# A helical minibinder against a Pedobacter anti-sigma regulatory factor

The starting design is a 77-residue minibinder that lays two helices against an anti-sigma regulatory factor from Pedobacter. The target sequence may be one domain of that protein.

Target: MNHLPISIPIEIPETADGLYQVSSSVLEKLRSYGVHNAGLLRKVRLVLIEMATNFLKHVTDARARMLVTLDVEQLTICKTYTGSPLRFFCEEAGFPFPAGTTELHISFGKNNNHLIAVQGPYSFRFLNPLVDETSIELLPESYGLSIITHASERFVYAYEPQTHRNEFMAVLNITGS

Starting design: MKKTEKERERKREREEDMKFLKRALKFLKKALEKRQRAMKANGDDDEKEKKYIKLLKYKIKEIEELLEEAEEEMEEQ

Predicted structure:
């Protein structure tokens, strides 16, 4: 009973059938540790699906790994891989972000625009997707970032220059849901 | 008084979640249609593209299930 936090490592499957099996297994394990809120479990399933699929096609994330961590008040879903830092277009700044930078608008391509809050020279939090309601060129390859941002309490990207480690982390609150 | 305000906020949040999911579903369905047409026009021997199409179909199915579950929750109140 008092065995928190727990971690559930995930090898990212290459097929939809494998993804279904992994997400179902993760959800069942979370239930066995007392996570029963249907709304939370649906958000977890949504985030798992989006993180396990390559939501940025131009990022080489071979051998990416995922980890689900369940703690008392929070559930986190992380995707990590080794490679170049995330590439985006921003008129005002790029990595490393200058000191004092707070909020930026970045783009991963047409109709894939995001407001972010800078957390450090190589780190930011996704705030709200800048999805224009009238966006007609609907290429959803990168829409997964918007889905994760909506489903989670906090969604953060961080890059470690010395190790070339990239991390996407979604945090979901367990209490009050 | 405070409970009533919290209940109104939760209802708004669920309605916004459903609206977002419906919008996401619309986008994914259009993306699926576009990719299927492109594969048909350019030949359909690309195994990577076949995998992406199958994953899009899976995502669409999952979001449809999430919407159905959320609708059932609203009716149970």
């Amino acid at each position: 009973m008092n065995h928190l936090p727990i971690s559930i490592p995930i090898e990212i499957p290459e097929t939809a059938d494998g993804l279904y099996q992994v997400s179902s297994s993760v959800l069942e394990k979370l239930r066995s540790y007392g996570v029963h809120n249907a709304g939370l479990l649906r958000k977890v399933r949504l985030v798992l699906i989006e993180m396990a699929t390559n939501f940025l096609k131009h990022v080489t994330d071979a051998r990416a790994r995922m980890l689900v961590t369940l703690d008392v008040e929070q559930l986190t879903i992380c995707k990590t891989y080794t490679g170049s830092p995330l590439r985006f277009f921003c008129e005002e700044a790029g990595f490393p972000f200058p000191a004092g930078t707070t909020e930026l608008h970045i783009s991963f391509g047409k109709n894939n625009n995001h407001l972010i809050a800078v957390q450090g020279p190589y780190s930011f939090r996704f705030l709200n997707p800048l999805v224009d309601e009238t966006s007609i060129e609907l290429l959803p390859e990168s829409y997964g970032l918007s889905i994760i941002t909506h489903a989670s309490e906090r969604f953060v990207y961080a890059y470690e220059p010395q190790t070339h480690r990239n991390e996407f982390m979604a945090v979901l609150n367990i209490t009050g849901s | 008084m405070k409970k009533t305000e919290k209940e109104r906020e939760r209802k708004r949040e669920r309605e916004e979640d459903m609206k977002f999911l419906k919008r996401a579903l619309k986008f994914l369905k259009k993306a699926l249609e576009k990719r299927q047409r492109a594969m048909k026009a350019n030949g359909d021997d690309d195994e990577k593209e076949k995998k992406y199409i199958k994953l899009l179909k899976y995502k669409i199915k999952e979001i449809e299930e999430l919407l159905e579950e959320a609708e059932e929750e609203m009716e149970e109140q």

Binder helix 1 rests Phe20, Ala24 and Phe27 on the surface around the target's Tyr143 and Ile147. Helix 2 sets Tyr58 in a hydrophobic patch, while Lys59, Glu62, Glu69 and Glu73 form salt bridges along a neighbouring target helix.

All structures are predicted, and changes in binding are judged by a model's score for the interface rather than by experiment. Each variant is built on and compared with the reference, the best design up to that point. Edits always name binder residues.

## Helix 2 and the interface margins

Leu66Phe replaces a helix 2 leucine that lies on the target's Arg42 and Leu46. The variant scores level with the reference and is not kept. The ring also reaches the target's Lys43, but this extra contact brings no evident gain.

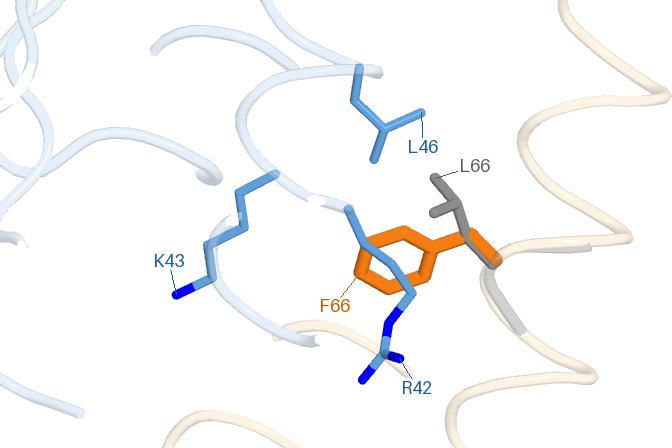
Leu66Phe beside target Arg42, Lys43 and Leu46, with the old side chain gray, the new one orange and target residues blue. Here and below, any dashes link polar atoms that lie close in one sampled model; the text follows the consensus of the predictions, so the two can differ.

Ala31Gly removes a methyl group resting on the target's Pro140, and Tyr58Trp enlarges the ring that meets target Ala16, Leu19, Tyr20 and Ile49. The score is essentially unchanged, so the reference stays. Gly31 loses its contact while Trp58 keeps the same partners, suggesting that the patch can accommodate a larger aromatic group.

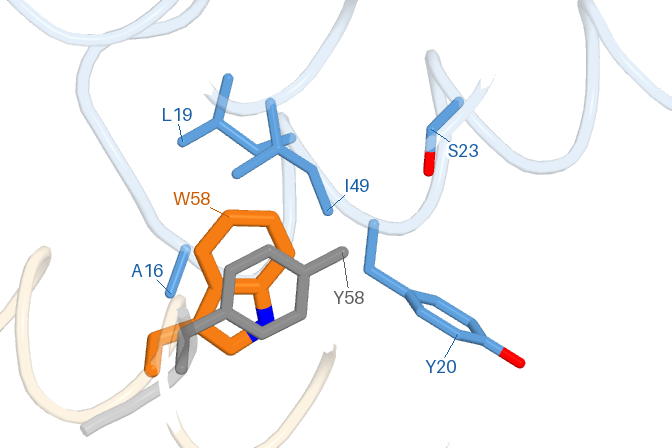
Tyr58Trp with target Ala16, Leu19, Tyr20, Ser23 and Ile49.

Leu55Thr shortens a side chain touching the target's Ala16 and Thr53, while Glu73Gln neutralizes a salt-bridge partner of target Arg42. This is a comparable predicted binder and is set aside. Thr55 retains only Thr53, and Gln73 disengages. New contacts elsewhere, including a hydrogen bond from binder Lys51 to the backbone of target Glu14, may offset these losses.

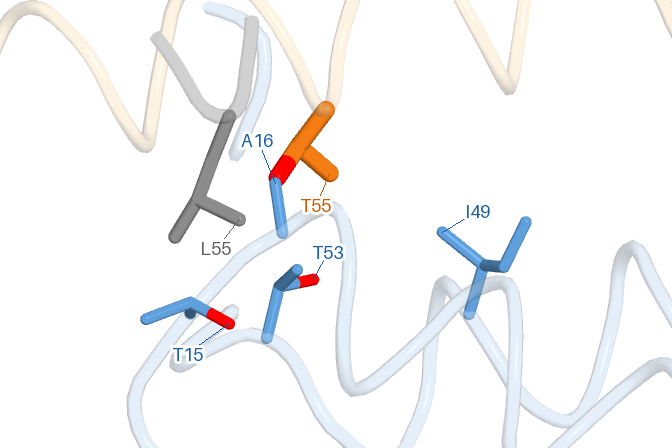
Leu55Thr with target Thr15, Ala16, Ile49 and Thr53.

Asp17Asn alters a hydrogen-bond partner of the target's His150 and is paired with Leu66Phe, at the leucine over target Arg42 and Leu46. The score again barely moves, and neither edit is retained. Asn17 bonds to both the side chain and backbone of His150, so that pairing apparently needs no negative charge. Phe66 here meets Arg42 and Lys43.

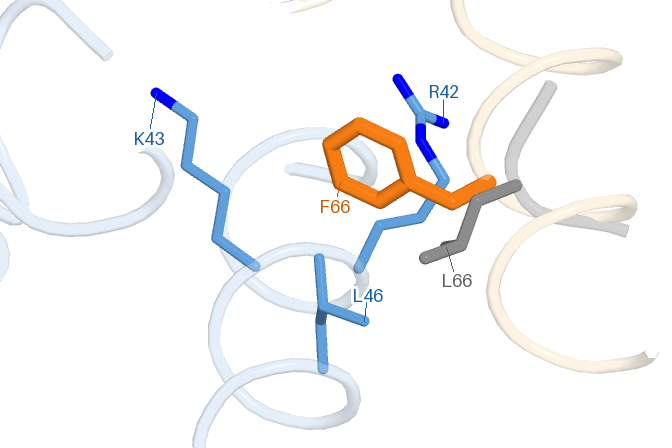
Leu66Phe with target Arg42, Lys43 and Leu46.

Another variant combines Glu16Met, Arg35Gln, Lys54Glu and Glu73Phe. In the reference, Glu16 and Lys54 graze the target's His150 and Ala16 respectively, Arg35 sits near the like charge of target Lys57, and Glu73 pairs with target Arg42. The combination scores below the reference and is dropped. None of the new residues holds a lasting contact. The lost salt bridge is an incomplete explanation, since the variant with Gln73 tolerates that loss.

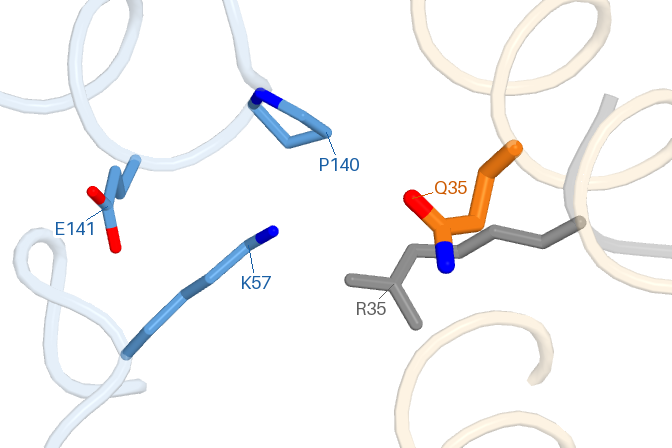
Arg35Gln with target Lys57, Pro140 and Glu141.

## Helix 1 and the surface around target Tyr143

Arg23Lys, Leu28Tyr and Ala31Asp on helix 1 are joined by Leu66Phe. Arg23 contacts the target's Val131, Glu133 and the backbone of Asp132. Leu28 brushes target Pro140, Ala31 rests on it, and Leu66 covers target Arg42 and Leu46. The variant is a better predicted binder and becomes the reference.

Tyr28 now lies against the target's Tyr143 and Ile147 and hydrogen-bonds to its Glu50. Lys23 keeps only Glu133, Asp31 skims target Leu139, and Phe66 adds Lys43. A tyrosine suits this mixed site, offering a ring to the nonpolar surface and a hydroxyl to the carboxylate. It is a plausible source of the gain, although no variant isolates it.

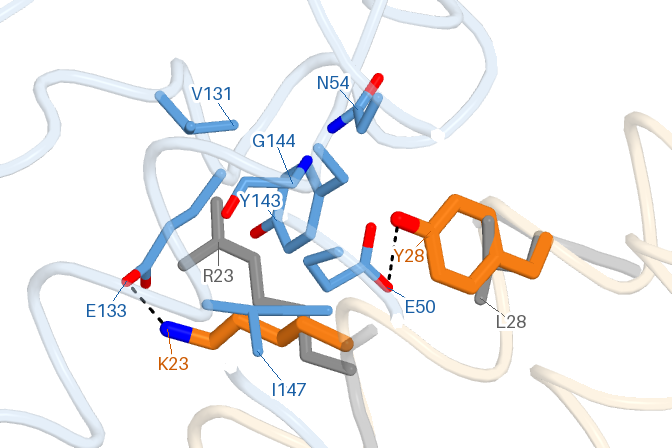
Arg23Lys and Leu28Tyr with target Glu50, Val131, Glu133, Tyr143 and Ile147.

Phe27Gly, Lys51His, Lys59Ser and Glu65Trp come together. Phe27 covers the target's Val131, Ile136, Leu139 and Tyr143, and Lys51 only grazes target Glu14. Lys59 engages target Ile49, Glu50 and Thr53, and Glu65 pairs with target Arg42. By the score the variant is far inferior, and it is discarded.

Gly27 and Trp65 make only glancing contacts, Ser59 holds just a hydrogen bond to Glu50, and His51 meets target Glu14 and Thr15. The loss of hydrophobic cover and salt bridges probably contributes, as may glycine's tendency to weaken a helix.

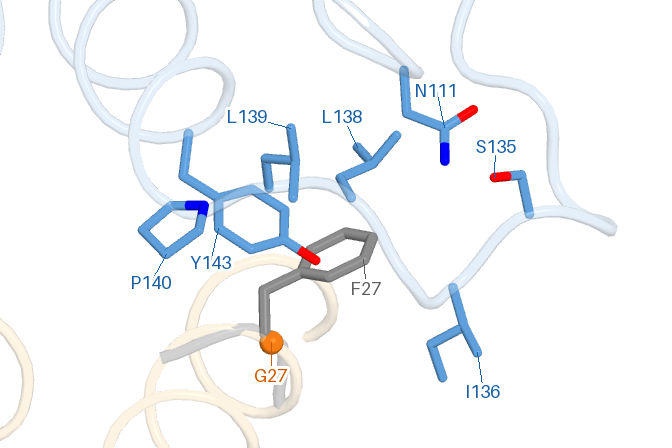
Phe27Gly with target Ile136, Leu138, Leu139, Pro140 and Tyr143.

Phe27Ile exchanges that same ring for a branched aliphatic group, alongside Lys34Arg at a position with no stable target contact. This variant scores above the reference and replaces it. Ile27 touches only the target's Leu139 and Tyr143, Arg34 remains unengaged, and binder Lys51 gains a salt bridge to target Glu14. A compact hydrophobic group may fit the target loop more comfortably, but the edits are not tested separately.

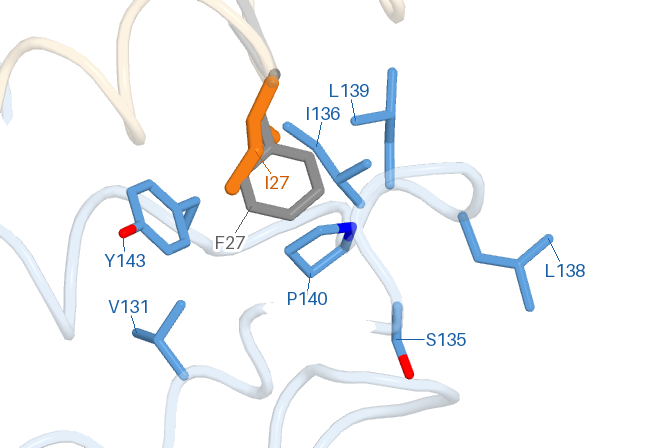
Phe27Ile with target Val131, Ile136, Leu139, Pro140 and Tyr143.

Phe20Leu shrinks a residue lying across the target's Pro129, Tyr143, Ser146, Ile147 and His150, and Glu69Asp shortens a salt-bridge partner of target Arg42. The result is a poorer predicted binder and is not adopted. Leu20 no longer reaches Pro129, Asp69 hardly meets Arg42, and binder Glu13 loses its salt bridge to target Lys43. Reduced reach at either edited position could be responsible.

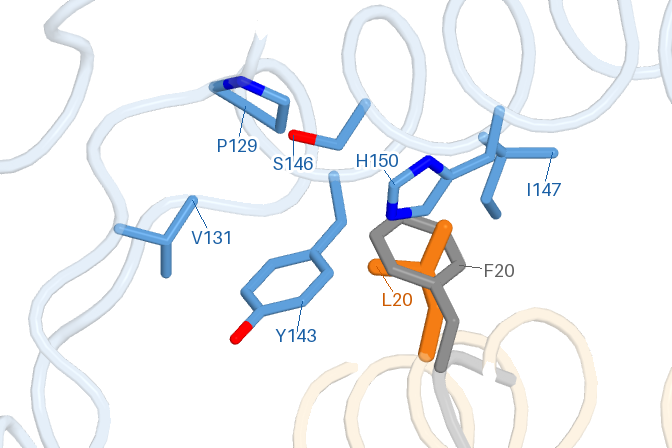
Phe20Leu with target Pro129, Tyr143, Ser146, Ile147 and His150.

## Aromatic positions of helix 2 and their neighbours

Tyr52Leu replaces a ring that only brushes the target's Glu141. The variant scores on a par with the reference, which stands. Leu52 makes no persistent contact, consistent with a peripheral position.

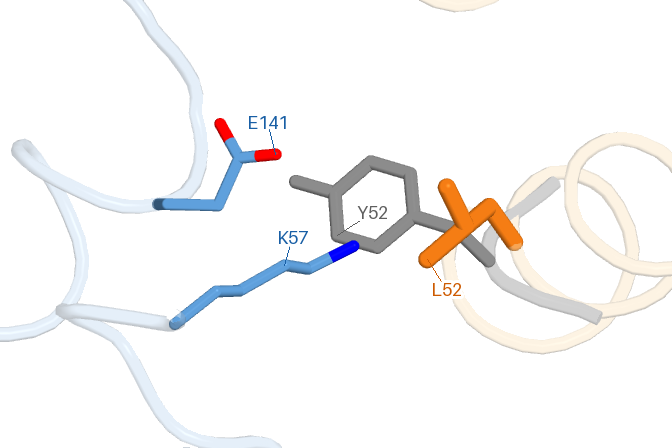
Tyr52Leu with target Lys57 and Glu141.

Ile27Val, Tyr28Trp, Tyr58Asn and Ala70Ser span both helices. Ile27 rests on the target's Leu139 and Tyr143, while Tyr28 bonds to target Glu50 and the Gly144 backbone and lies on Tyr143 and Ile147. Tyr58 fills the hydrophobic patch, and Ala70 grazes target Arg42. The variant scores far below the reference and is rejected.

The model cannot place this binder reliably, so no new contacts can be read. A small polar residue at 58 and the missing hydroxyl at 28 are both reasonable suspects.

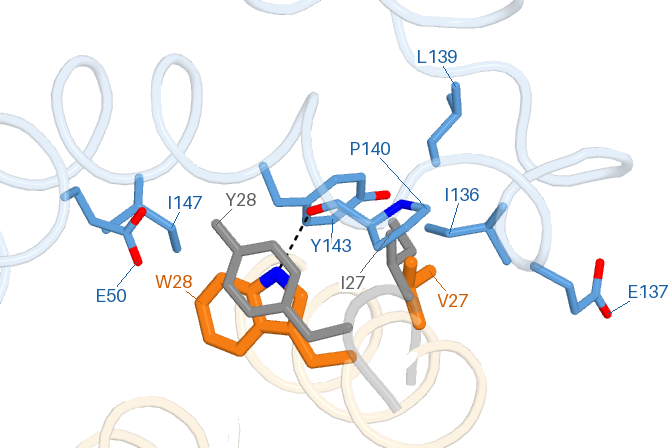
Tyr28Trp and Ile27Val with target Glu50, Leu139, Pro140, Tyr143 and Ile147.

Tyr58Phe, made alone, removes the hydroxyl from the ring against the target's Ala16, Leu19, Tyr20 and Ile49. It is superior by the score and is carried forward. Phe58 keeps the same partners, and the gain comes despite binder Glu69 losing its salt bridge to target Arg42. This largely nonpolar patch seems to prefer a plain ring, perhaps because a hydroxyl is costly to bury there.

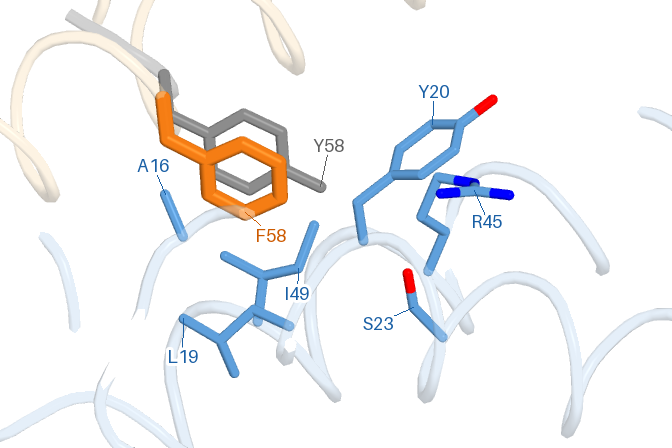
Tyr58Phe with target Ala16, Leu19, Tyr20, Ser23, Arg45 and Ile49.

Lys23Ala and Lys30Glu are combined with Phe58Tyr and Phe66Tyr. In the reference, Lys23 hydrogen-bonds to the target's Tyr143 and Lys30 leans on target Leu139. Phe58 occupies its patch, and Phe66 covers target Arg42, Lys43 and Leu46. The variant is a much poorer predicted binder and is not kept.

Ala23 and Glu30 disengage, and Tyr66 keeps its partners. Tyr58 bonds to target Ser23 and Arg45 but leaves Ala16. The Glu13 salt bridge and Ile27's contact with Leu139 also disappear. Undoing Tyr58Phe likely explains part of the decline, and a looser helix 1 may add to it.

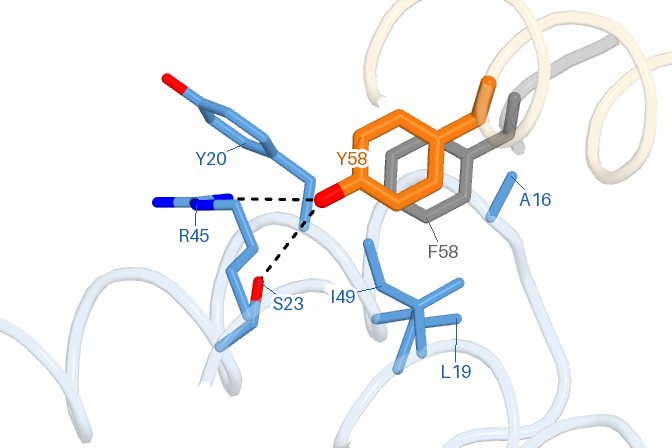
Phe58Tyr with target Ala16, Leu19, Tyr20, Ser23, Arg45 and Ile49.

## Side chains at the rim

Arg35Lys changes a residue now without a regular target partner, and Glu69Gly removes a side chain lying against the target's Arg42. The pair scores below the reference, which is retained. Lys35 stays unengaged, Gly69 scarcely reaches Arg42, and binder Ile27 shifts from target Leu139 to Leu138. Lost packing or a less stable helix at Gly69 could account for this.

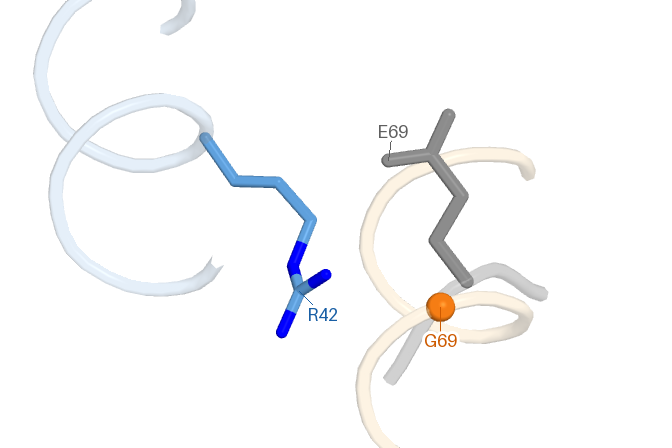
Glu69Gly with target Arg42.

Glu13Trp replaces the salt-bridge partner of the target's Lys43, and Tyr52Phe alters a residue with no steady hold on the target. The variant is greatly inferior by the score and is discarded. Trp13 finds no partner, Phe52 skims target Glu141, and binder Ile27 loses target Leu139. Since position 52 earlier tolerates leucine, the lost charge pair at 13 is the likelier cause, though unproven.

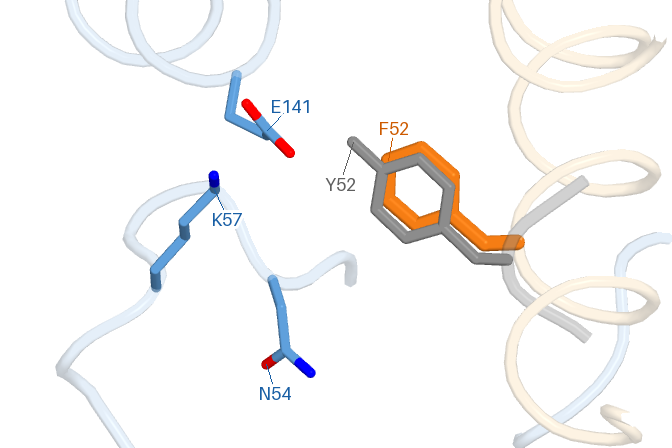
Tyr52Phe with target Asn54, Lys57 and Glu141.

## What the target wants from a binder

The best design carries Arg23Lys, Phe27Ile, Leu28Tyr, Ala31Asp, Lys34Arg, Tyr58Phe and Leu66Phe. It scores far above the starting design, with a confidently predicted interface.

Best design: MKKTEKERERKREREEDMKFLKKALKIYKKDLERRQRAMKANGDDDEKEKKYIKLLKFKIKEIEEFLEEAEEEMEEQ

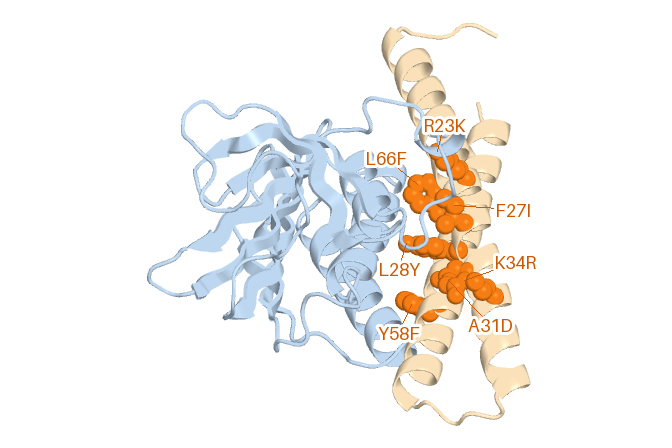
The whole final complex, with the target pale blue, the binder pale orange and side chains that differ from the start as orange spheres.

On helix 1, the predictions favor a hydrophobic face around the target's Tyr143 and Ile147: an aromatic Phe20, a small Ala24, a branched Ile27, and Tyr28 with its hydroxyl reaching target Glu50. On helix 2, they favor phenylalanine over tyrosine at 58, the only gain traced to a single edit. Position 66 accepts leucine or phenylalanine, and 52 appears permissive.

Around this core, the favored design matches the target's charges. Binder Glu13 and Asp17 face target Lys43, Glu62 faces Arg45, and Glu69 and Glu73 lie by Arg42, while binder Lys51 and Lys59 meet target Glu14 and Glu50.

The predictions argue against glycine at 27 or 69, a small polar residue at 58, shorter side chains at 20, 59 or 69, and loss of the acid at 13, although each of these is seen only alongside other edits. Added contacts alone do not reliably improve predicted binding.